User: The target is acylphosphatase from Chitinophagaceae: MPTQEWTISGRVQGVFYRASARQKAETLGLTGWVKNLPDGSVRLRATGPDGALAAMEAWCKVGPPGARVTEMQAQMLPEEQFDGFQIIR

The starting nanobody, numbered sequentially, is: QVQLVESGGGLVQTGDSLRLSCAASGRTFSIDEMGWFRQAPGKERELVAAIEWSDGRTYYADFAKGRFTISRDNAKNMLYLRMSSLKPEDTAVYYCAADARSSSKSSYDGKLYWGQGTQVTVSS

Folding the sequences together gives this model.
Amino acid sequence: MPTQEWTISGRVQGVFYRASARQKAETLGLTGWVKNLPDGSVRLRATGPDGALAAMEAWCKVGPPGARVTEMQAQMLPEEQFDGFQIIR
Amino acid sequence: QVQLVESGGGLVQTGDSLRLSCAASGRTFSIDEMGWFRQAPGKERELVAAIEWSDGRTYYADFAKGRFTISRDNAKNMLYLRMSSLKPEDTAVYYCAADARSSSKSSYDGKLYWGQGTQVTVSS
Repeated sequence: MPTQEWTISGRVQGVFYRASARQKAETLGLTGWVKNLPDGSVRLRATGPDGALAAMEAWCKVGPPGARVTEMQAQMLPEEQFDGFQIIR
Repeated sequence: QVQLVESGGGLVQTGDSLRLSCAASGRTFSIDEMGWFRQAPGKERELVAAIEWSDGRTYYADFAKGRFTISRDNAKNMLYLRMSSLKPEDTAVYYCAADARSSSKSSYDGKLYWGQGTQVTVSS
């Protein structure tokens, strides 16, 4: 199954973006992780079917109601397996 | 695990102020983020205000700006919400939420915790 990574910029820390992202990823059946970066952005890496990854990407562009996404970078990665979906540091 | 206990809700009149408190407790834990949500009957729970625990940055929903102040006591793991100029539309159950982990070194046990909620009722 493919692995994709997103880096999301804007007002995305301090608005429960990570917690909301985990809930969405779990609903989509994705495994991976999400973390805050020191520069104020959020990074998300997920493994799953192409359809679930596309849905996750669409969600990431919006985020939870308190978020304001201004930029998102996406890249395909070599396949990586994860144990569930976790918030990490 | 982390327990969150809210207090300070009640019945007040339009224009009044209230201060909500939330105590976070448990065996060794670290907080990534805390905030206040509210839910009125028949509506979805909505974010009111939040604090990024590492640097104290705050966020306020548009309806809260200028009227509500979120604050914390980092040493006591306490979160506060001072609400002023209250309106009937602020009537809701207010919930404390924390995104926390049971060890500051473990990236695998972070969870979103919720308190029981405290009712705020603002009469006209």

Model: All structures and binding outcomes here are computed predictions, not measurements.

User: Is G110L affinity-enhancing, affinity-reducing or affinity-neutral?

Model: Affinity-reducing, by prediction. This CDR3 position trades a backbone hydrogen bond to target R22 for packing against target I87. Binder E33 and E52 also lose their salt bridges to target R18, which may contribute.

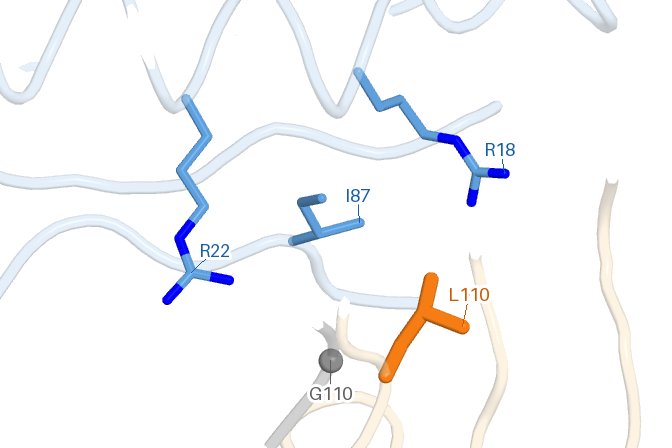
G110L near target R18, R22 and I87, with the old side chain gray, the new orange and target residues blue. Here and below, any dashes link polar atoms that lie close in one sampled model; the text goes by what most predictions agree on, which may be fewer bonds.

User: Does E52F bind better than the starting design?

Model: No, it is predicted to bind less well. In CDR2, E52 hydrogen-bonds to the target's G14 backbone and pairs with its R18. Phenylalanine only grazes target G14 and N36, suggesting the ring fits poorly.

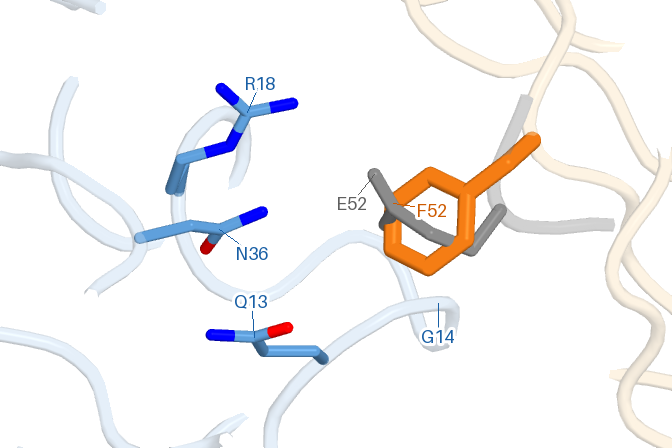
E52F near target G14, R18 and N36.

User: What does E52L do to binding?

Model: Predicted binding hardly changes, so the starting design stays. Leucine gives up the same polar contacts but rests against target G14, while binder D99 pairs with target R18, perhaps compensating.

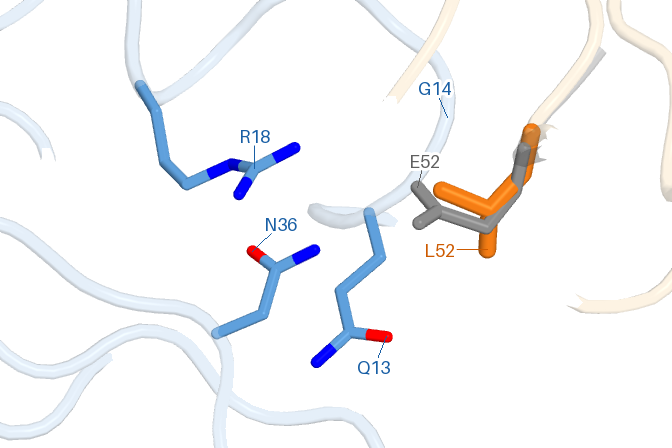
E52L near target G14 and R18.

User: Rate E33Q as a modification.

Model: Very harmful to predicted binding. In CDR1, E33 hydrogen-bonds to the target's G14, V15 and F16 backbone and forms a salt bridge with its R18. Glutamine is similar in size but neutral, so the charge probably matters, although this variant cannot be placed reliably on the target.

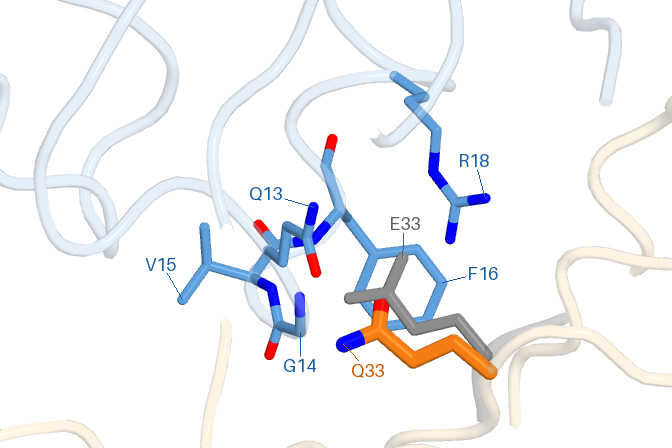
E33Q laid onto the earlier design's pose, near target G14, V15, F16 and R18.

User: Would dropping D99L mean missing a better binder?

Model: Yes, it is predicted to bind far better and becomes the best design so far. The CDR3 aspartate only skims the target, whereas leucine packs against target R18 and I87. Arginine's hydrocarbon stem and isoleucine plausibly favor a nonpolar neighbor. Binder D32 also gains a salt bridge to target R18.

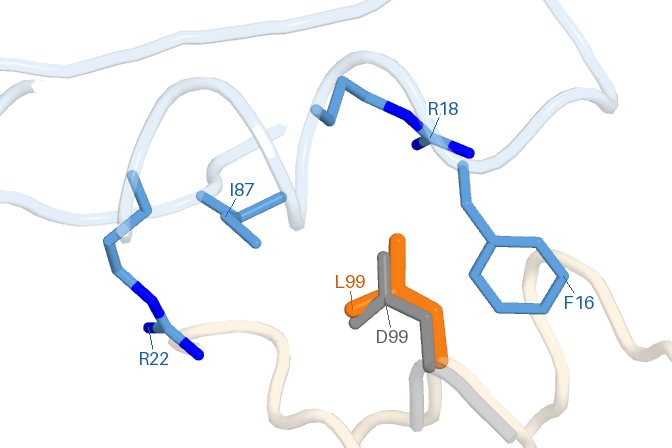
D99L near target F16, R18, R22 and I87.

User: Is Y108N/G110L positive, negative or null for affinity?

Model: Positive in the prediction, making D99L/Y108N/G110L the best design so far. In CDR3, position 108 remains marginal. L110 keeps glycine's backbone hydrogen bonds to target R22 and I87 and adds packing against target I87, I88 and R89. G110L hurt the starting design, so context may matter, and neither edit can take sole credit.

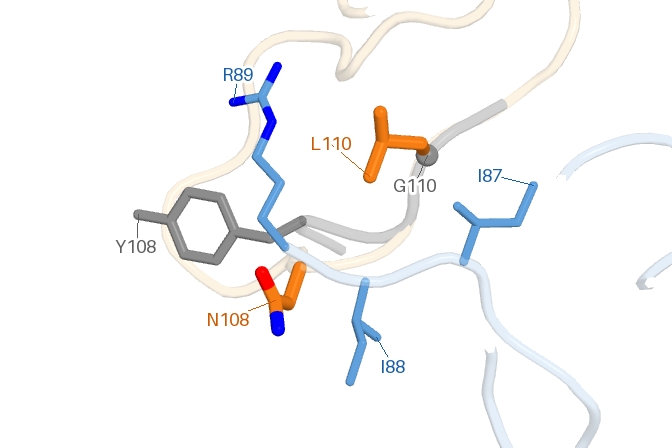
Y108N/G110L near target I87, I88 and R89.

User: How would you categorise D109L?

Model: Affinity-neutral as modelled, and not kept. This CDR3 position still packs against target Q86 but loses its salt bridge to target R22 and hydrogen bond to the target's I87 backbone. A new backbone bond between binder N108 and target R89 may compensate.

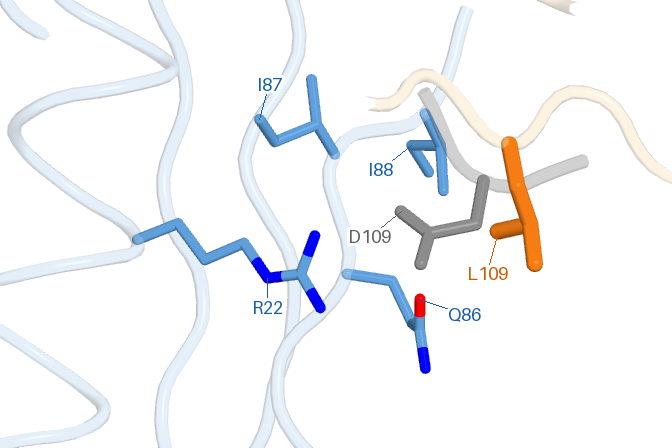
D109L near target R22, Q86 and I87.

User: Does D32W beat the best design so far?

Model: No, predicted binding is far poorer. In CDR1, D32 forms salt bridges with target R18 and R89. Tryptophan instead lies against target I88 and R89, apparently a poor substitute for charge pairing, and binder S30 loses its hydrogen bonds to target R89.

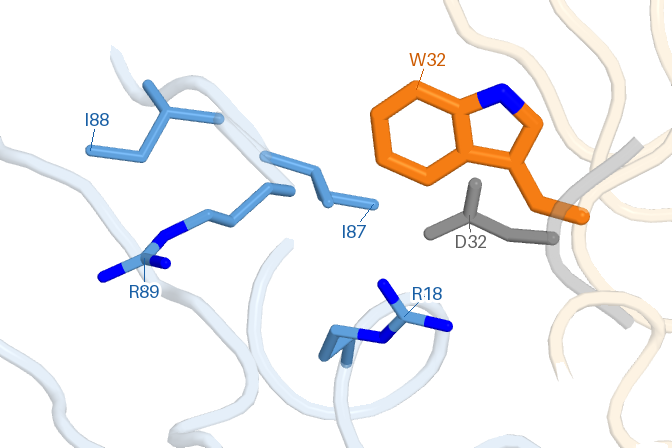
D32W near target R18, I88 and R89.

User: What consequence does D32Y/L110F have?

Model: Computed binding becomes much weaker. Y32 cannot keep the salt bridges to target R18 and R89. F110 packs much as leucine does but loses the backbone bond to target I87. Losing the acid is a plausible cause, though the edits are not separated.

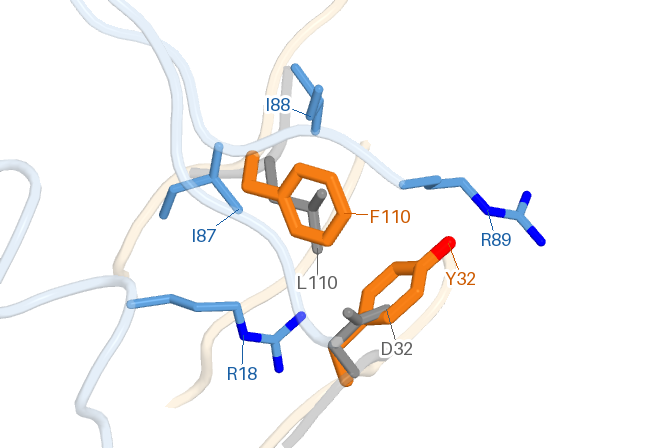
D32Y/L110F near target R18, I87, I88 and R89.

User: How does L110S rate?

Model: Neutral for predicted binding, so L110 stays. Serine keeps the backbone hydrogen bonds and packing against target I87. Leucine's further contact with target I88 and R89 therefore seems dispensable.

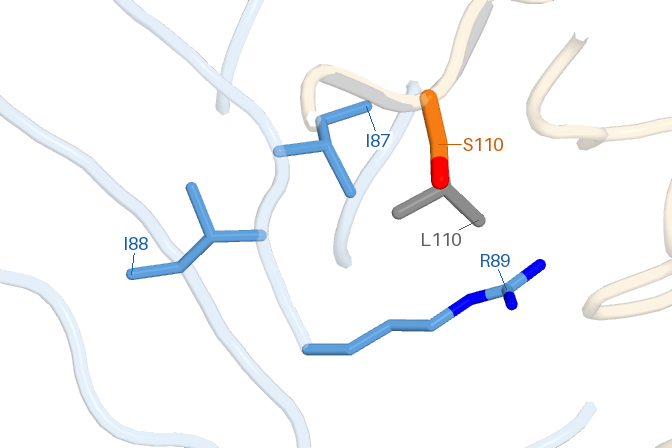
L110S near target I87, I88 and R89.

User: Would I miss a better binder by dropping L99E/D109Q?

Model: No, drop it; modelled binding declines sharply. E99 gains a salt bridge to target R18 and contacts with target F16 and A19, but loses leucine's packing. Q109 loses the polar links to target R22 and I87. Since D109L is tolerated, L99E is the likelier cause.

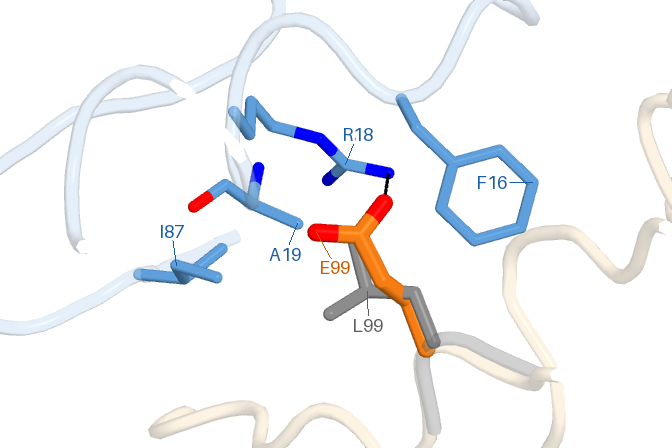
L99E near target F16, R18, A19 and I87.

User: Is L99D/N108L positive, negative or null?

Model: Strongly negative for predicted affinity. D99 leans on target F16 instead of R18 and I87, while L108 merely brushes target R89. This again suggests that leucine's packing at 99 matters.

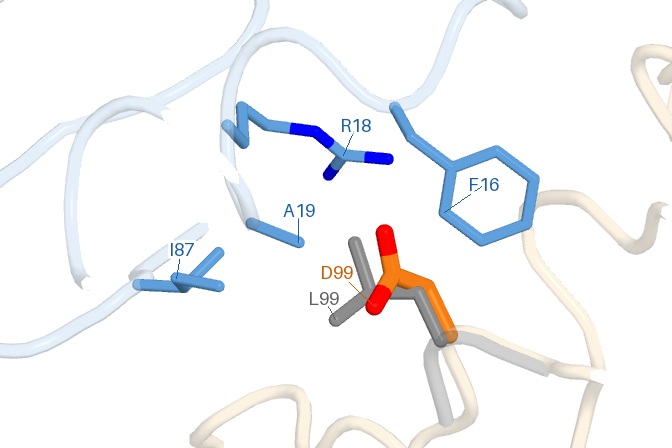
L99D near target F16, R18 and I87.

User: Categorise Y59R/L110N.

Model: Strongly affinity-reducing, as computed. In CDR2, Y59 lies against target R11, V15 and G66. Arginine adds a hydrogen bond to the target's Q13 backbone but brings positive charge beside its R11, possibly causing repulsion. N110 also loses some packing and its backbone bond to target I87, so either edit could contribute.

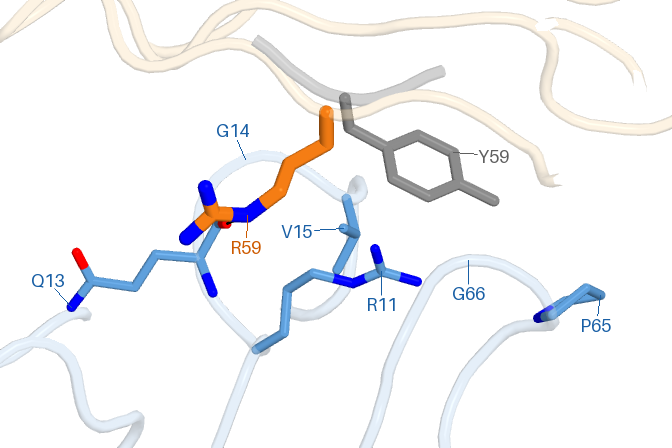
Y59R near target R11, Q13, V15 and G66.

User: Is the R57N/K111W variant a better binder?

Model: No, it is expected to be poorer. In CDR2, N57 loses arginine's hydrogen bond to target Q13. In CDR3, W111 replaces a like charge near target R22 with packing, but binder D109 loses its salt bridge there, as does binder D32 with target R89. These losses may outweigh the relief from repulsion.

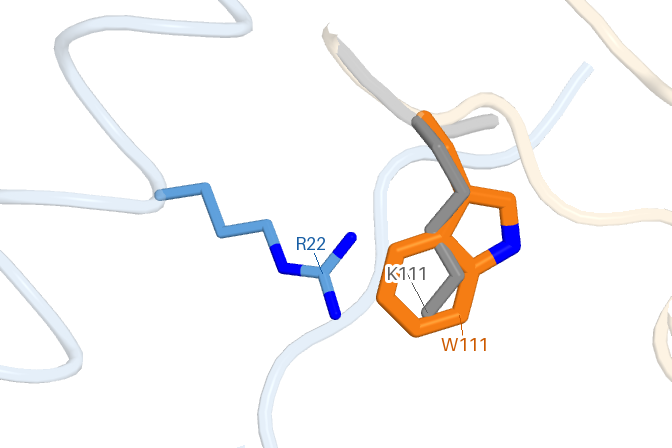
K111W near target R22.

User: What does N108D/D109E do to binding?

Model: Predicted binding is about unchanged, and neither edit is kept. D108 gains packing and a backbone hydrogen bond with target R89, while E109 retains only its packing against target Q86. The changes may offset each other.

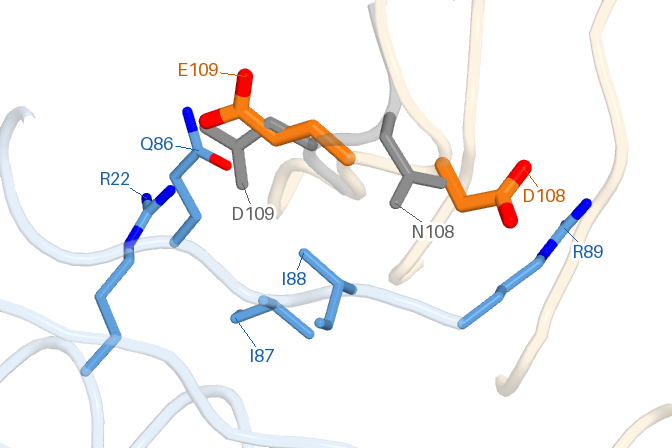
N108D/D109E near target R22, Q86, I87 and R89.

User: Rate L110I as a modification.

Model: Neutral in the model, so leucine remains. Isoleucine covers the same target residues, I87, I88 and R89, and losing the backbone bond to I87 carries no evident cost.

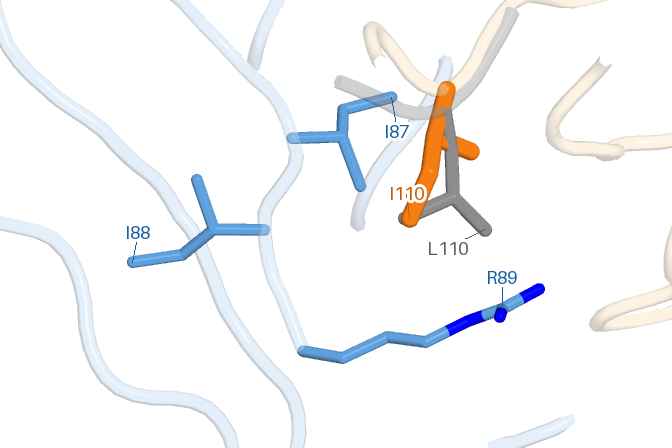
L110I near target I87, I88 and R89.

User: Would skipping I31W/L112W cost me a better binder?

Model: No, predicted binding falls steeply. In CDR1, W31 loses isoleucine's faint contact with target R89. In CDR3, W112 still meets target F16 and A19 and also reaches its Q23. These contacts do not explain the decline, though added bulk may disturb others, such as binder S30's lost backbone bond to target R89.

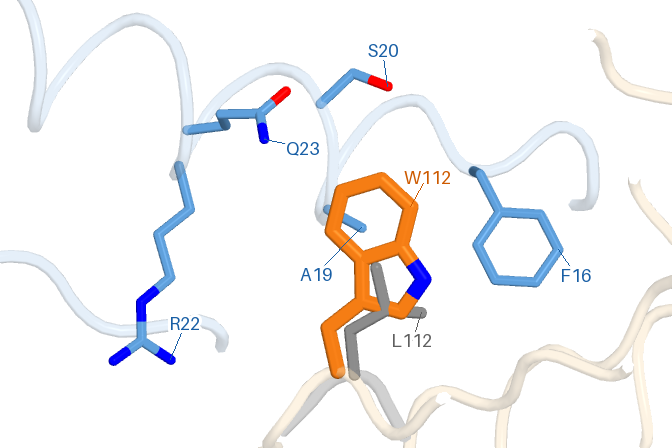
L112W near target F16, A19 and Q23.

User: Is D32E/E33G positive, negative or null?

Model: Strongly negative for computed affinity. E32 pairs with target R18 but no longer with target R89. G33 has no side chain to bond with the target's G14 and F16 backbone or its R18. That fits the sensitivity seen with E33Q, though both edits may contribute.

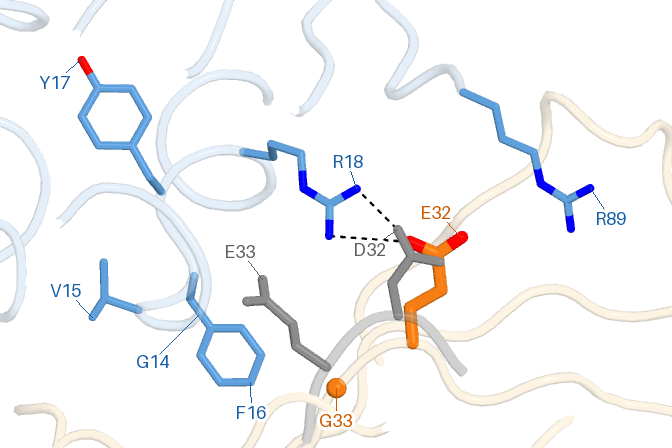
D32E/E33G near target G14, F16, R18 and R89.

User: What consequence does L99Q have?

Model: Predicted binding becomes much weaker. Glutamine settles against target F16 instead of R18 and I87, and binder S30 loses its hydrogen bonds to target R89. As glutamine is uncharged, leucine's advantage probably comes from nonpolar packing rather than just the absence of an acid.

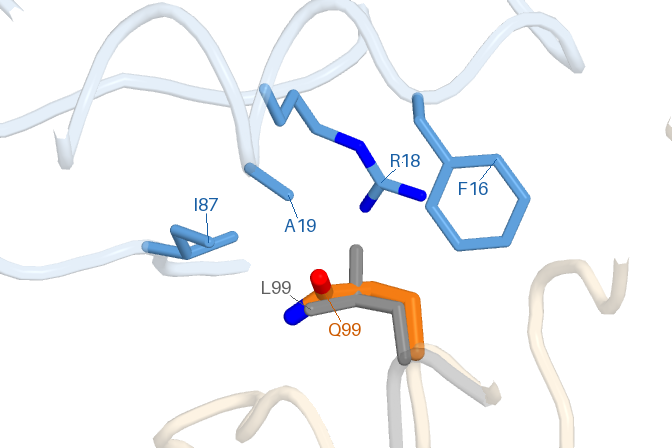
L99Q near target F16, R18 and I87.

User: Which design is best overall?

Model: D99L/Y108N/G110L, with a confidently modelled interface and far better predicted binding than the start: QVQLVESGGGLVQTGDSLRLSCAASGRTFSIDEMGWFRQAPGKERELVAAIEWSDGRTYYADFAKGRFTISRDNAKNMLYLRMSSLKPEDTAVYYCAALARSSSKSSNDLKLYWGQGTQVTVSS

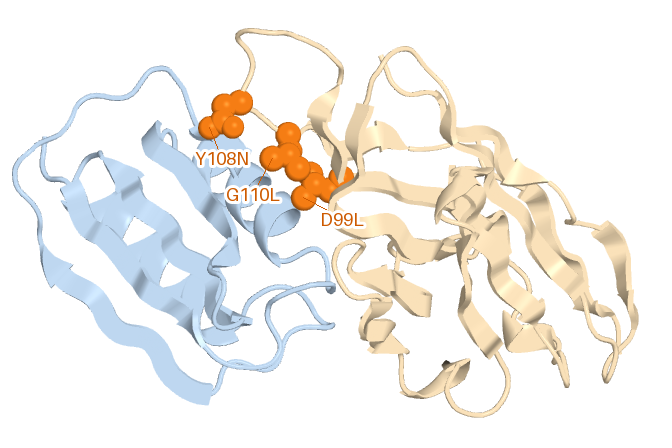
The final complex, with the target pale blue, the binder pale orange and the D99L/Y108N/G110L side chains as orange spheres.

User: What does this target want from a binder?

Model: The predictions favor leucine at binder position 99, against target R18 and I87, together with acids in CDR1: D32 pairing with target R18 and R89, and E33 holding target R18 and the loop backbone around its F16. Binder F37, L47, A50, A97 and L112 give that phenylalanine a nonpolar surround, though none is tested alone.

Binder positions 109 and 110, along the target strand around I87, are more permissive: 109 accepts leucine, and 110 does about equally well with leucine, isoleucine or serine.

The predictions disfavor the polar replacements tried at binder 99, losing the acid at 32 or 33, and phenylalanine at 52. Less certainly, since the edits come in pairs, they favor keeping binder R57 and Y59 and avoiding tryptophan at 31, 111 and 112.